Client: The target is bacterial single-stranded DNA-binding protein.

Target sequence: MANYNKVILVGNLTRDPQLSYLPSQMAVVEFGMAINRTWKGADGQKREEVCFVDVRAYGKPAETINHYMAKGQQILVEGRLSFQQWQAQDGSKRSKHIVVVENFQFMGGPAANREAEPGATARPPIRTRGPQQGPAGGQEYPADNVPAPEEDVPQIGPEDDIPF

Starting minibinder sequence: GYYYNANSERYRREMYREIRKMQRIIRELMRRKGISPSREEVREFMRRGEELLRQGDPYQAMNTYYQLYEYVKRQ

Predicted complex (target, then binder):
Amino acid sequence: MANYNKVILVGNLTRDPQLSYLPSQMAVVEFGMAINRTWKGADGQKREEVCFVDVRAYGKPAETINHYMAKGQQILVEGRLSFQQWQAQDGSKRSKHIVVVENFQFMGGPAANREAEPGATARPPIRTRGPQQGPAGGQEYPADNVPAPEEDVPQIGPEDDIPF
Amino acid sequence: GYYYNANSERYRREMYREIRKMQRIIRELMRRKGISPSREEVREFMRRGEELLRQGDPYQAMNTYYQLYEYVKRQ
Repeated sequence: MANYNKVILVGNLTRDPQLSYLPSQMAVVEFGMAINRTWKGADGQKREEVCFVDVRAYGKPAETINHYMAKGQQILVEGRLSFQQWQAQDGSKRSKHIVVVENFQFMGGPAANREAEPGATARPPIRTRGPQQGPAGGQEYPADNVPAPEEDVPQIGPEDDIPF
Repeated sequence: GYYYNANSERYRREMYREIRKMQRIIRELMRRKGISPSREEVREFMRRGEELLRQGDPYQAMNTYYQLYEYVKRQ
């Protein structure tokens, strides 16, 4: 009864969405949001504050967000806070909260993606922005690894934090 | 604008199915890399993921298995 976790945000993307695929082939999209707040201080001066938050969506919602959104565009997101922990390459433990999407609505409309050319497959959609280069075509790095089939491994890193 | 409910029954079923695929993939990757399922970090992620599934929260469970996958991949 005393549990509730819900986040509702309206803000602008701080970067183009980063689409990738889990090894199961489910889509994952990650992007940052900037949420601005303006008010008048006690001295009558206009004040501004910006909140930055990382957002993740899975499945068809992820593909839809990636298709229609680009840096700077406005989106409404409803979701839940999720605590992420990982170990950085230097061995240190890192953590952040992200929002995992449950519902969303485009506030700027689909105009950013309506410029897909009419019937022109000669204009690849990825040239206008990166729905992603993805993992640079078979990233598999060399590494001193055993021969693991890592081609289906997504390349989503938690390094996309937004510094102040 | 486009409104999408990612918590719909259709999307929830899809998420449970994908979680089972992720679990299999993680186990296979651990086997290939020689990572023990008894390693503390692996057990903690697995316990959390299973608890979230029991609670009916497949989005957080998938998010947890994704973290486990990333951990295993980087080993």

Consultant: Every structure and binding effect discussed here is a computed prediction, not a measurement.

Client: Real talk, is the binder change G1→N bad news for binding?

Consultant: No, the predicted news is neutral. The binder's first residue goes from grazing target Q105 and F106 to resting against Q105. A small contact at a chain end probably adds little, and the starting design remains the running best.

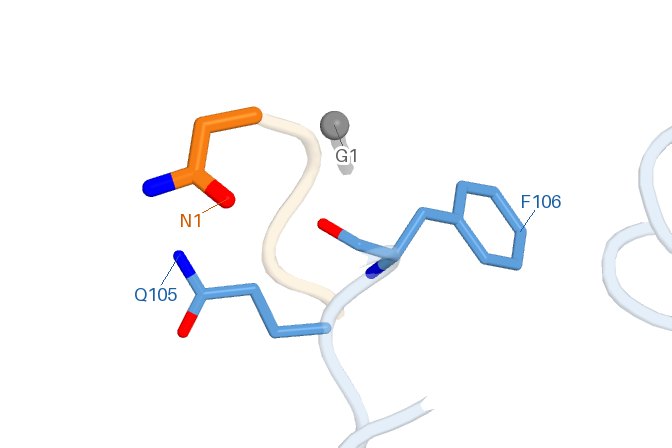
G1→N near target Q105 and F106, with the old residue gray, the new side chain orange and target residues blue. The close-ups each come from a single predicted structure, whose polar contacts are dashed; the text counts only contacts that most of the models share.

Client: Does the Q67→E variant bind more tightly than the running best?

Consultant: No, about as tightly, by prediction. In the binder's third helix, glutamate keeps the packing against target Q84, adds a hydrogen bond to it and forms a salt bridge with target R56. The cost of stripping water from the charge may cancel those gains. Q67 stays.

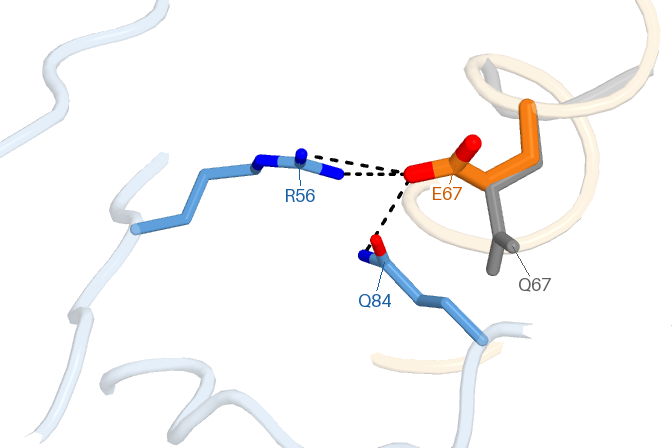
Q67→E with target R56 and Q84, the old binder laid onto the new pose.

Client: My colleague thinks the variant with R48→G and K73→I binds more poorly. Is that true?

Consultant: No, predicted binding is comparable. These positions, in the binder's second and third helices, make no lasting target contact before or after, which likely explains it. Neither change is kept.

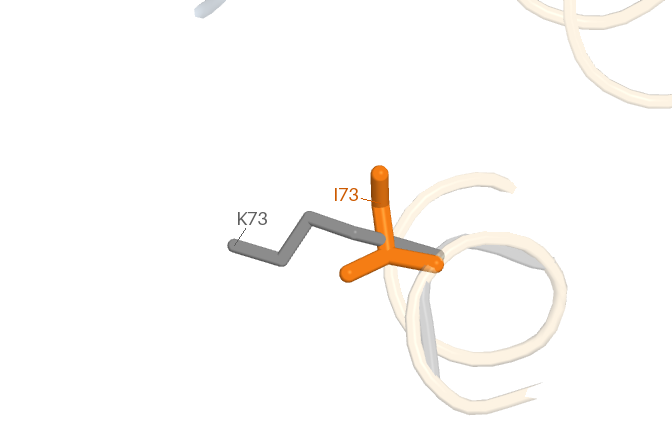
K73→I, the old binder laid onto the new pose, with no target residue close enough to draw.

Client: What is the expected outcome of Y2→S with Y11→E?

Consultant: Probably unchanged binding. Binder loop position 2 loses its backbone hydrogen bond with target F106. In the first helix, Y11 lies against target K60 and P61, whereas glutamate only brushes K60. The contacts don't explain why these losses are tolerated. Both tyrosines stay.

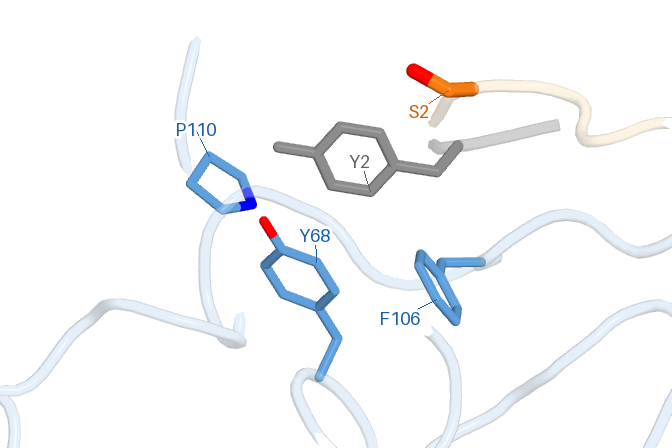
Y2→S near target Y68, F106 and P110.

Client: Does binding survive E18→Q and I25→T intact?

Consultant: Yes, it is predicted to hold. Both sit in the binder's first helix. Glutamine still leans on target M26 but drops the hydrogen bond to S24, and the smaller threonine hardly reaches target P23 and S24, where isoleucine packs. This patch seems forgiving, but neither change is adopted.

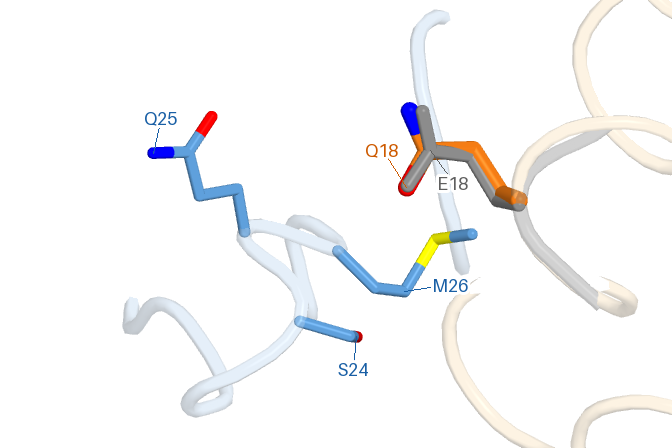
E18→Q with target S24, Q25 and M26, the old binder laid onto the new pose.

Client: Is Y66→D bad news for binding?

Consultant: No, good news: predicted binding rises. In the binder's third helix, tyrosine lies against target L22 and R56. Aspartate keeps the L22 contact, forms salt bridges with target R56 and R129, and both touches and hydrogen-bonds to target Y58. A compact negative charge plausibly suits those arginines better than a neutral ring. This variant becomes the running best.

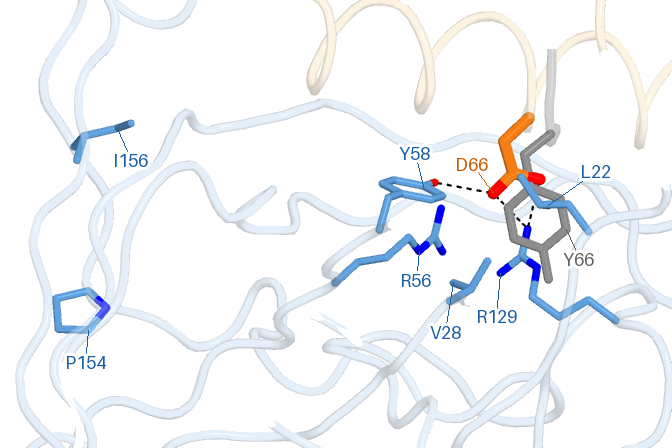
Y66→D among target L22, R56, Y58 and R129.

Client: Does the Y3→W variant bind more tightly than the running best?

Consultant: No, it is modelled as about equally tight. On the binder's strand, tyrosine contacts target N103 and Q105, and tryptophan adds F104. The larger ring apparently offers little extra, so Y3 stays.

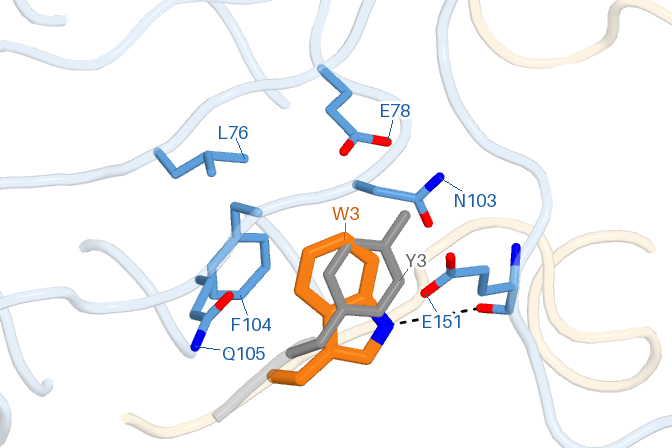
Y3→W with target N103, F104 and Q105, the old binder laid onto the new pose.

Client: Is it true, as my colleague thinks, that the N63→E variant binds more poorly?

Consultant: Yes, the prediction agrees. Binder N63, in the third helix, hydrogen-bonds to target R56, Y58 and S82 and nestles against Y58 and V100. With glutamate, the binder cannot be placed reliably, so its contacts are unknown. A longer, charged side chain may not fit that network, even with an arginine nearby. N63 stays.

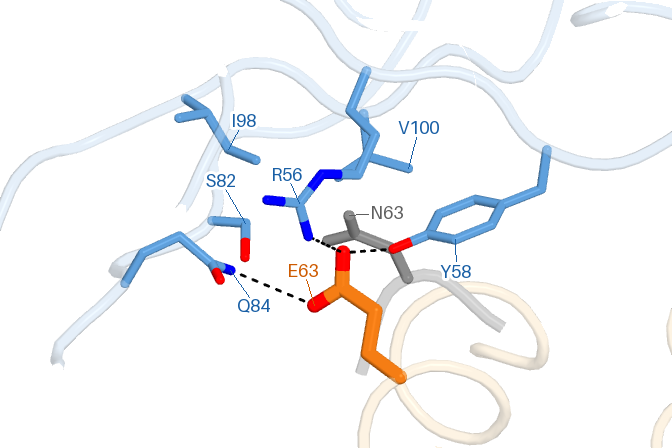
N63→E among target R56, Y58, S82 and V100.

Client: What should I expect from Y11→D with Q67→M?

Consultant: Improved binding is predicted. Binder position 11 goes from resting on target K60 to skimming it, while methionine at 67 lies against target Q84, as glutamine does. The pose shifts, bringing binder Y59 against target P61. Methionine may offer a better nonpolar surface, but neither change can be credited alone. Both enter the running best.

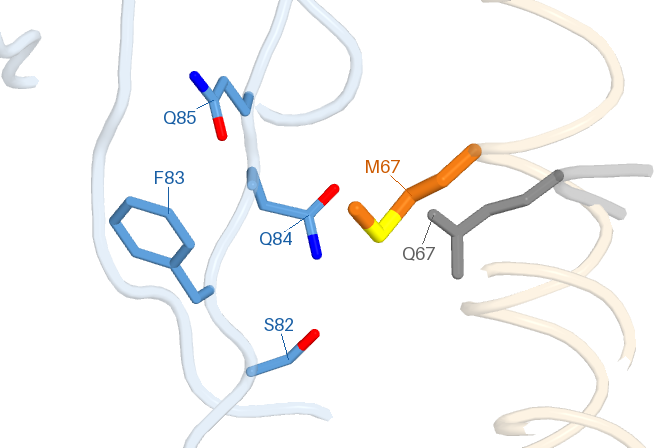
Q67→M beside target S82, F83, Q84 and Q85.

Client: Does binding survive M67→D intact?

Consultant: No, it is predicted to weaken. Aspartate gains a salt bridge with target R56 and a hydrogen bond to Q84, but gives up the packing on Q84, and binder Y59 leaves target P61. Glutamate brings no gain here either, so an acid may not repay the cost of shedding water, especially with binder D66 already engaging R56. M67 stays.

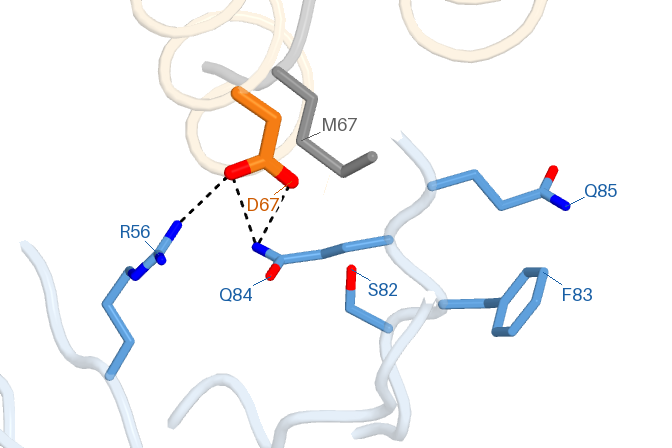
M67→D with target R56 and Q84.

Client: Real talk, are E41→M and M46→L together bad news?

Consultant: No, good news: computed binding rises. Neither original residue, in the binder's second helix, holds a target contact. Now M41 grazes target Q85 and L46 meets target F164. In the shifted pose, binder R27 also reaches F164, and binder R48 hydrogen-bonds to target Q85 and the F83 backbone, although binder Y59 and Q60 lose contacts. The gain may come from bringing the second helix into play, with each change's share unknown. Both join the running best.

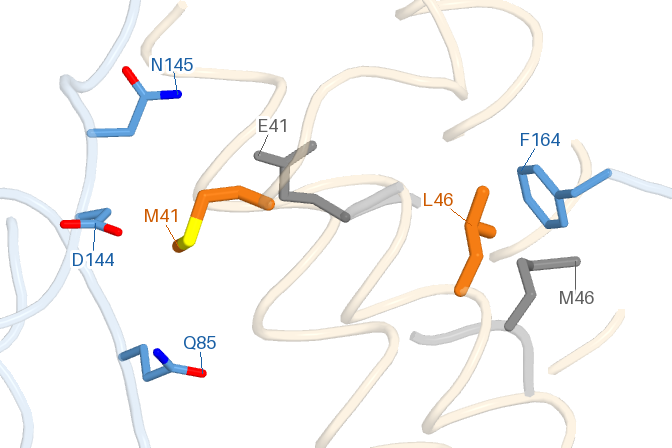
E41→M and M46→L with target Q85, D144, N145 and F164.

Client: Does the D57→A variant bind more tightly than the running best?

Consultant: Yes, more tightly, by prediction. Binder D57, in a loop, forms a salt bridge with target R80 but also sits near the negative target E102. Alanine scarcely reaches R80 and removes the pairing of like charges. That relief probably outweighs the lost bridge. This variant is now the running best.

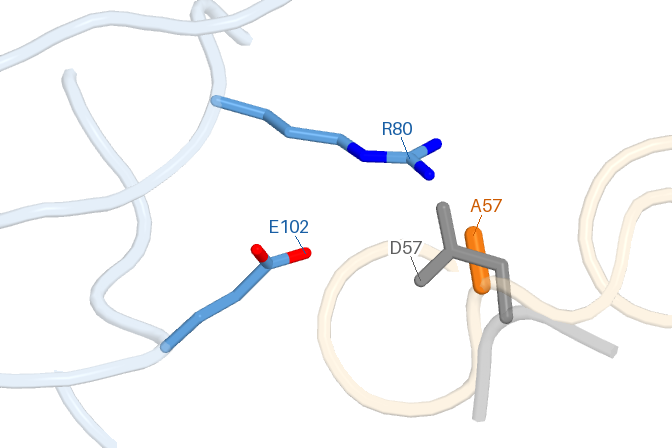
D57→A near target R80 and E102.

Client: My colleague suspects that Y2→S on its own makes binding poorer. Is that so?

Consultant: No, modelled binding is comparable. Serine loses the ring's contacts with target T64, F104 and F106, but here keeps the backbone hydrogen bond with F106. The ring seems dispensable, as in the earlier paired variant. With nothing gained, Y2 stays.

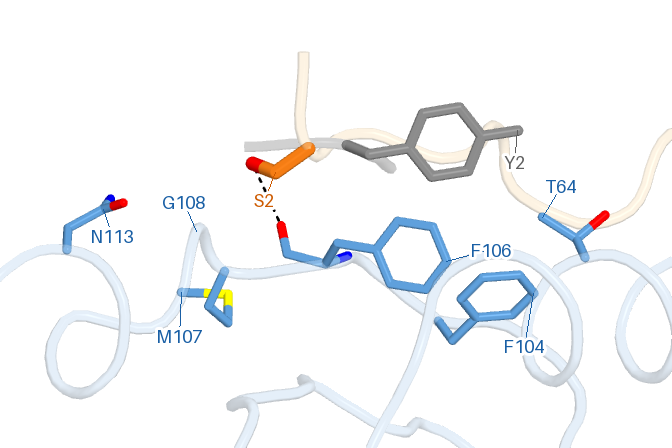
Y2→S with target T64, F104 and F106.

Client: What is the expected outcome of E40→Q with D66→Y?

Consultant: Diminished binding is expected. In the binder's second helix, Q40 loses the salt bridge to target K93. Y66 still touches target L22 and Y58, but forfeits the bridges to R56 and R129 and the hydrogen bond to Y58. Binder F45 and R48 also lose their contacts. Since Y66→D helps by itself, its reversal probably contributes, though position 40 may too. Neither change is kept.

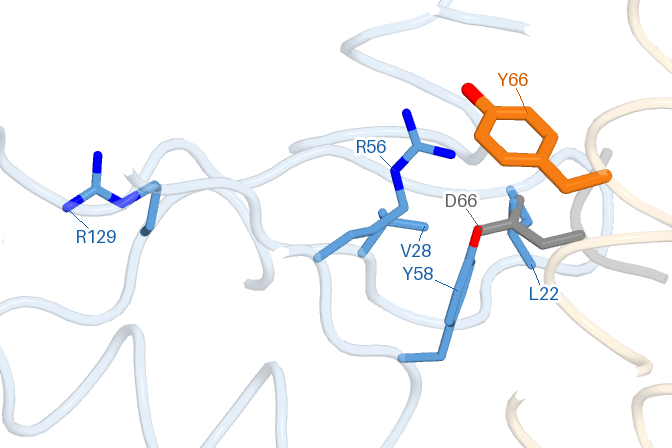
D66→Y among target L22, R56, Y58 and R129.

Client: Does binding survive A6→F intact?

Consultant: Yes, intact in the prediction. In this binder loop, phenylalanine reaches target K60, P61 and F104 and keeps a backbone hydrogen bond to N103, but loses alanine's packing and backbone bond with target E102. It looks like an even trade, and A6 stays.

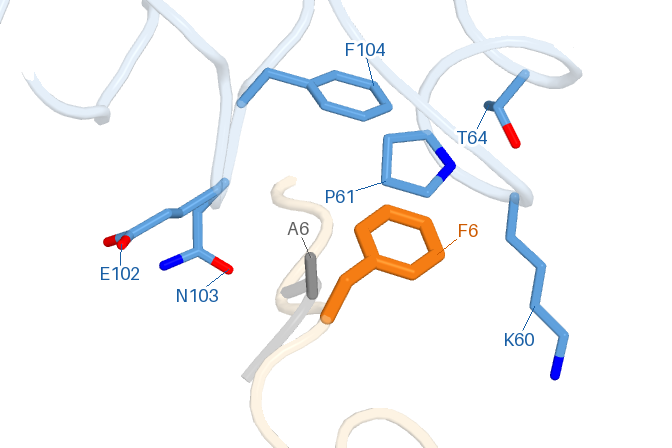
A6→F with target K60, P61, E102, N103 and F104, the old binder laid onto the new pose.

Client: Plainly, is I25→L bad news?

Consultant: No, it is predicted to be neutral. Either side chain covers target P23 and S24, so the exact shape seems unimportant. Binder E40 loses its bridge to target K93 as the pose shifts, suggesting that bridge is not essential. I25 stays.

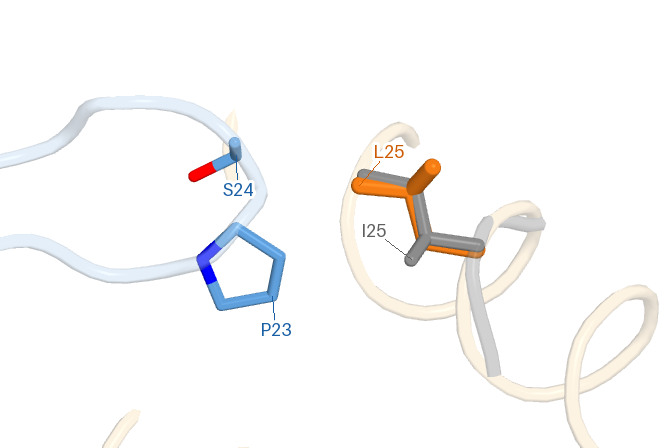
I25→L beside target P23 and S24.

Client: Does the variant with N63→H and M67→Q bind more tightly than the running best?

Consultant: No, less tightly, by prediction. Binder N63 by now hydrogen-bonds to target R56, Y58, S82 and Q84. Histidine presses against much of that site but keeps only the S82 bond. Q67 still contacts target Q84 and bonds to the backbone of F83 and Q85, while binder R48 loses its bonds to those residues. I suspect the disrupted network at 63, but the effects cannot be separated. Neither change is kept.

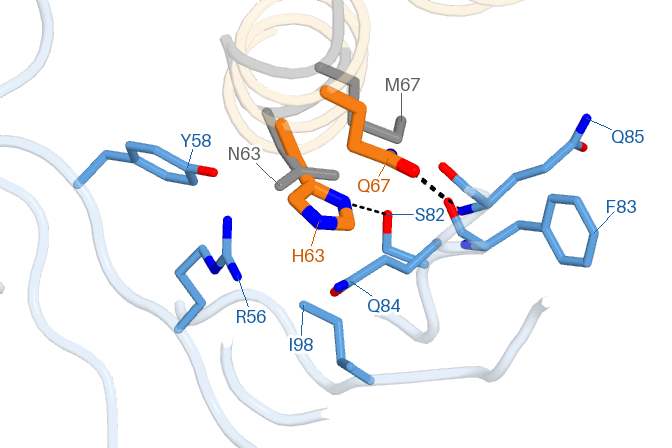
N63→H and M67→Q among target R56, Y58, S82, F83, Q84 and Q85.

Client: Is my colleague correct that the Y69→F variant binds more poorly?

Consultant: No, computed binding is comparable. From the binder's third helix, both rings rest on target P23, so the hydroxyl appears unnecessary. Y69 stays.

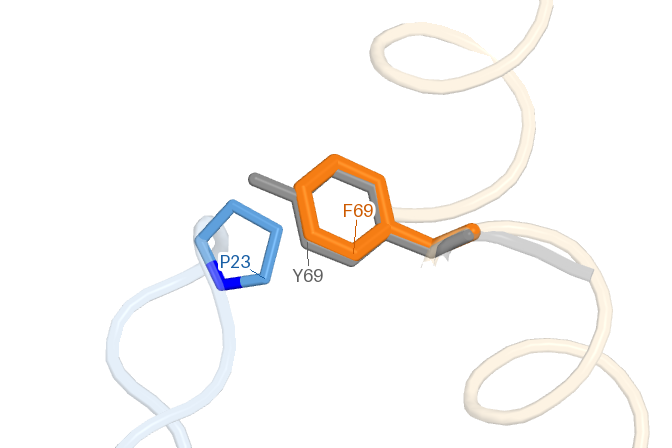
Y69→F beside target P23.

Client: What outcome is expected from M62→I with N63→V?

Consultant: Predicted binding falls. In the binder's third helix, isoleucine retains methionine's contacts with target L22 and Y58 and adds M26. Valine still fits against target Y58 and V100, but its side chain cannot make asparagine's hydrogen bonds. Their loss is the likelier cause, although neither change is tested alone. The running best stands.

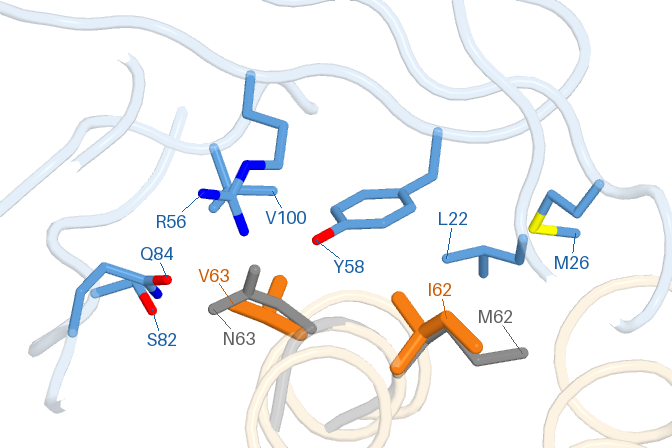
M62→I and N63→V among target L22, M26, R56, Y58 and V100.

Client: Which design is best overall?

Consultant: The one carrying Y11→D, E41→M, M46→L, D57→A, Y66→D and Q67→M, which is predicted to bind far better than the start.

Final sequence: GYYYNANSERDRREMYREIRKMQRIIRELMRRKGISPSREMVREFLRRGEELLRQGAPYQAMNTYDMLYEYVKRQ

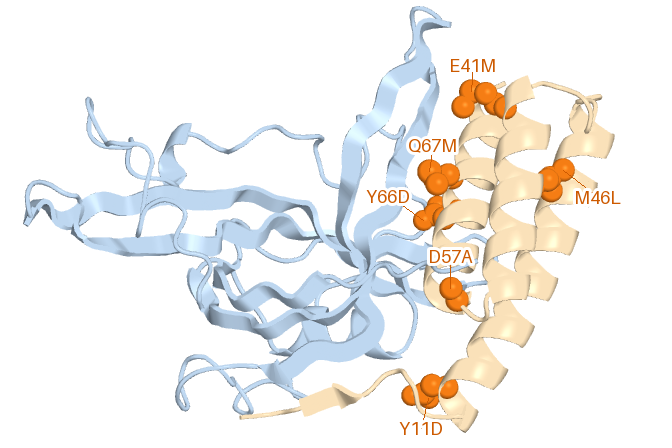
The whole final complex, with the target pale blue, the binder pale orange and side chains that differ from the start as orange spheres.

Client: What does this target want from a binder?

Consultant: The predictions favor a third helix that meets target R56 and Y58 with short polar side chains. Binder N63 supplies a hydrogen-bond network, and binder D66 pairs with target R56 and R129. Beside them, binder M62 covers target L22 and Y58, and binder M67 lies along target Q84. At binder position 57, a small neutral residue is favored over an acid near target E102.

They also favor the nonpolar pair M41 and L46 in the binder's second helix. In the final model, M41 rests on target W86 and K93, and binder R48 bonds to target F83 and Q85, though L46 has no lasting contact. Binder positions 2, 4 and 6 pair through their backbones with target F106, F104 and E102, and larger rings at 3 or 6 bring no gain. Around target P23, binder positions 25 and 69 accept similar nonpolar side chains.

The predictions argue against replacing binder N63, since the variants with glutamate, histidine or valine all fare worse, the last two alongside other changes. They also disfavor tyrosine at 66 and aspartate at 67. A salt bridge alone is no guarantee: predicted binding improves when one is removed at 57 and falls when one is added at 67, so each charge has to be weighed against its neighbors and the packing it replaces.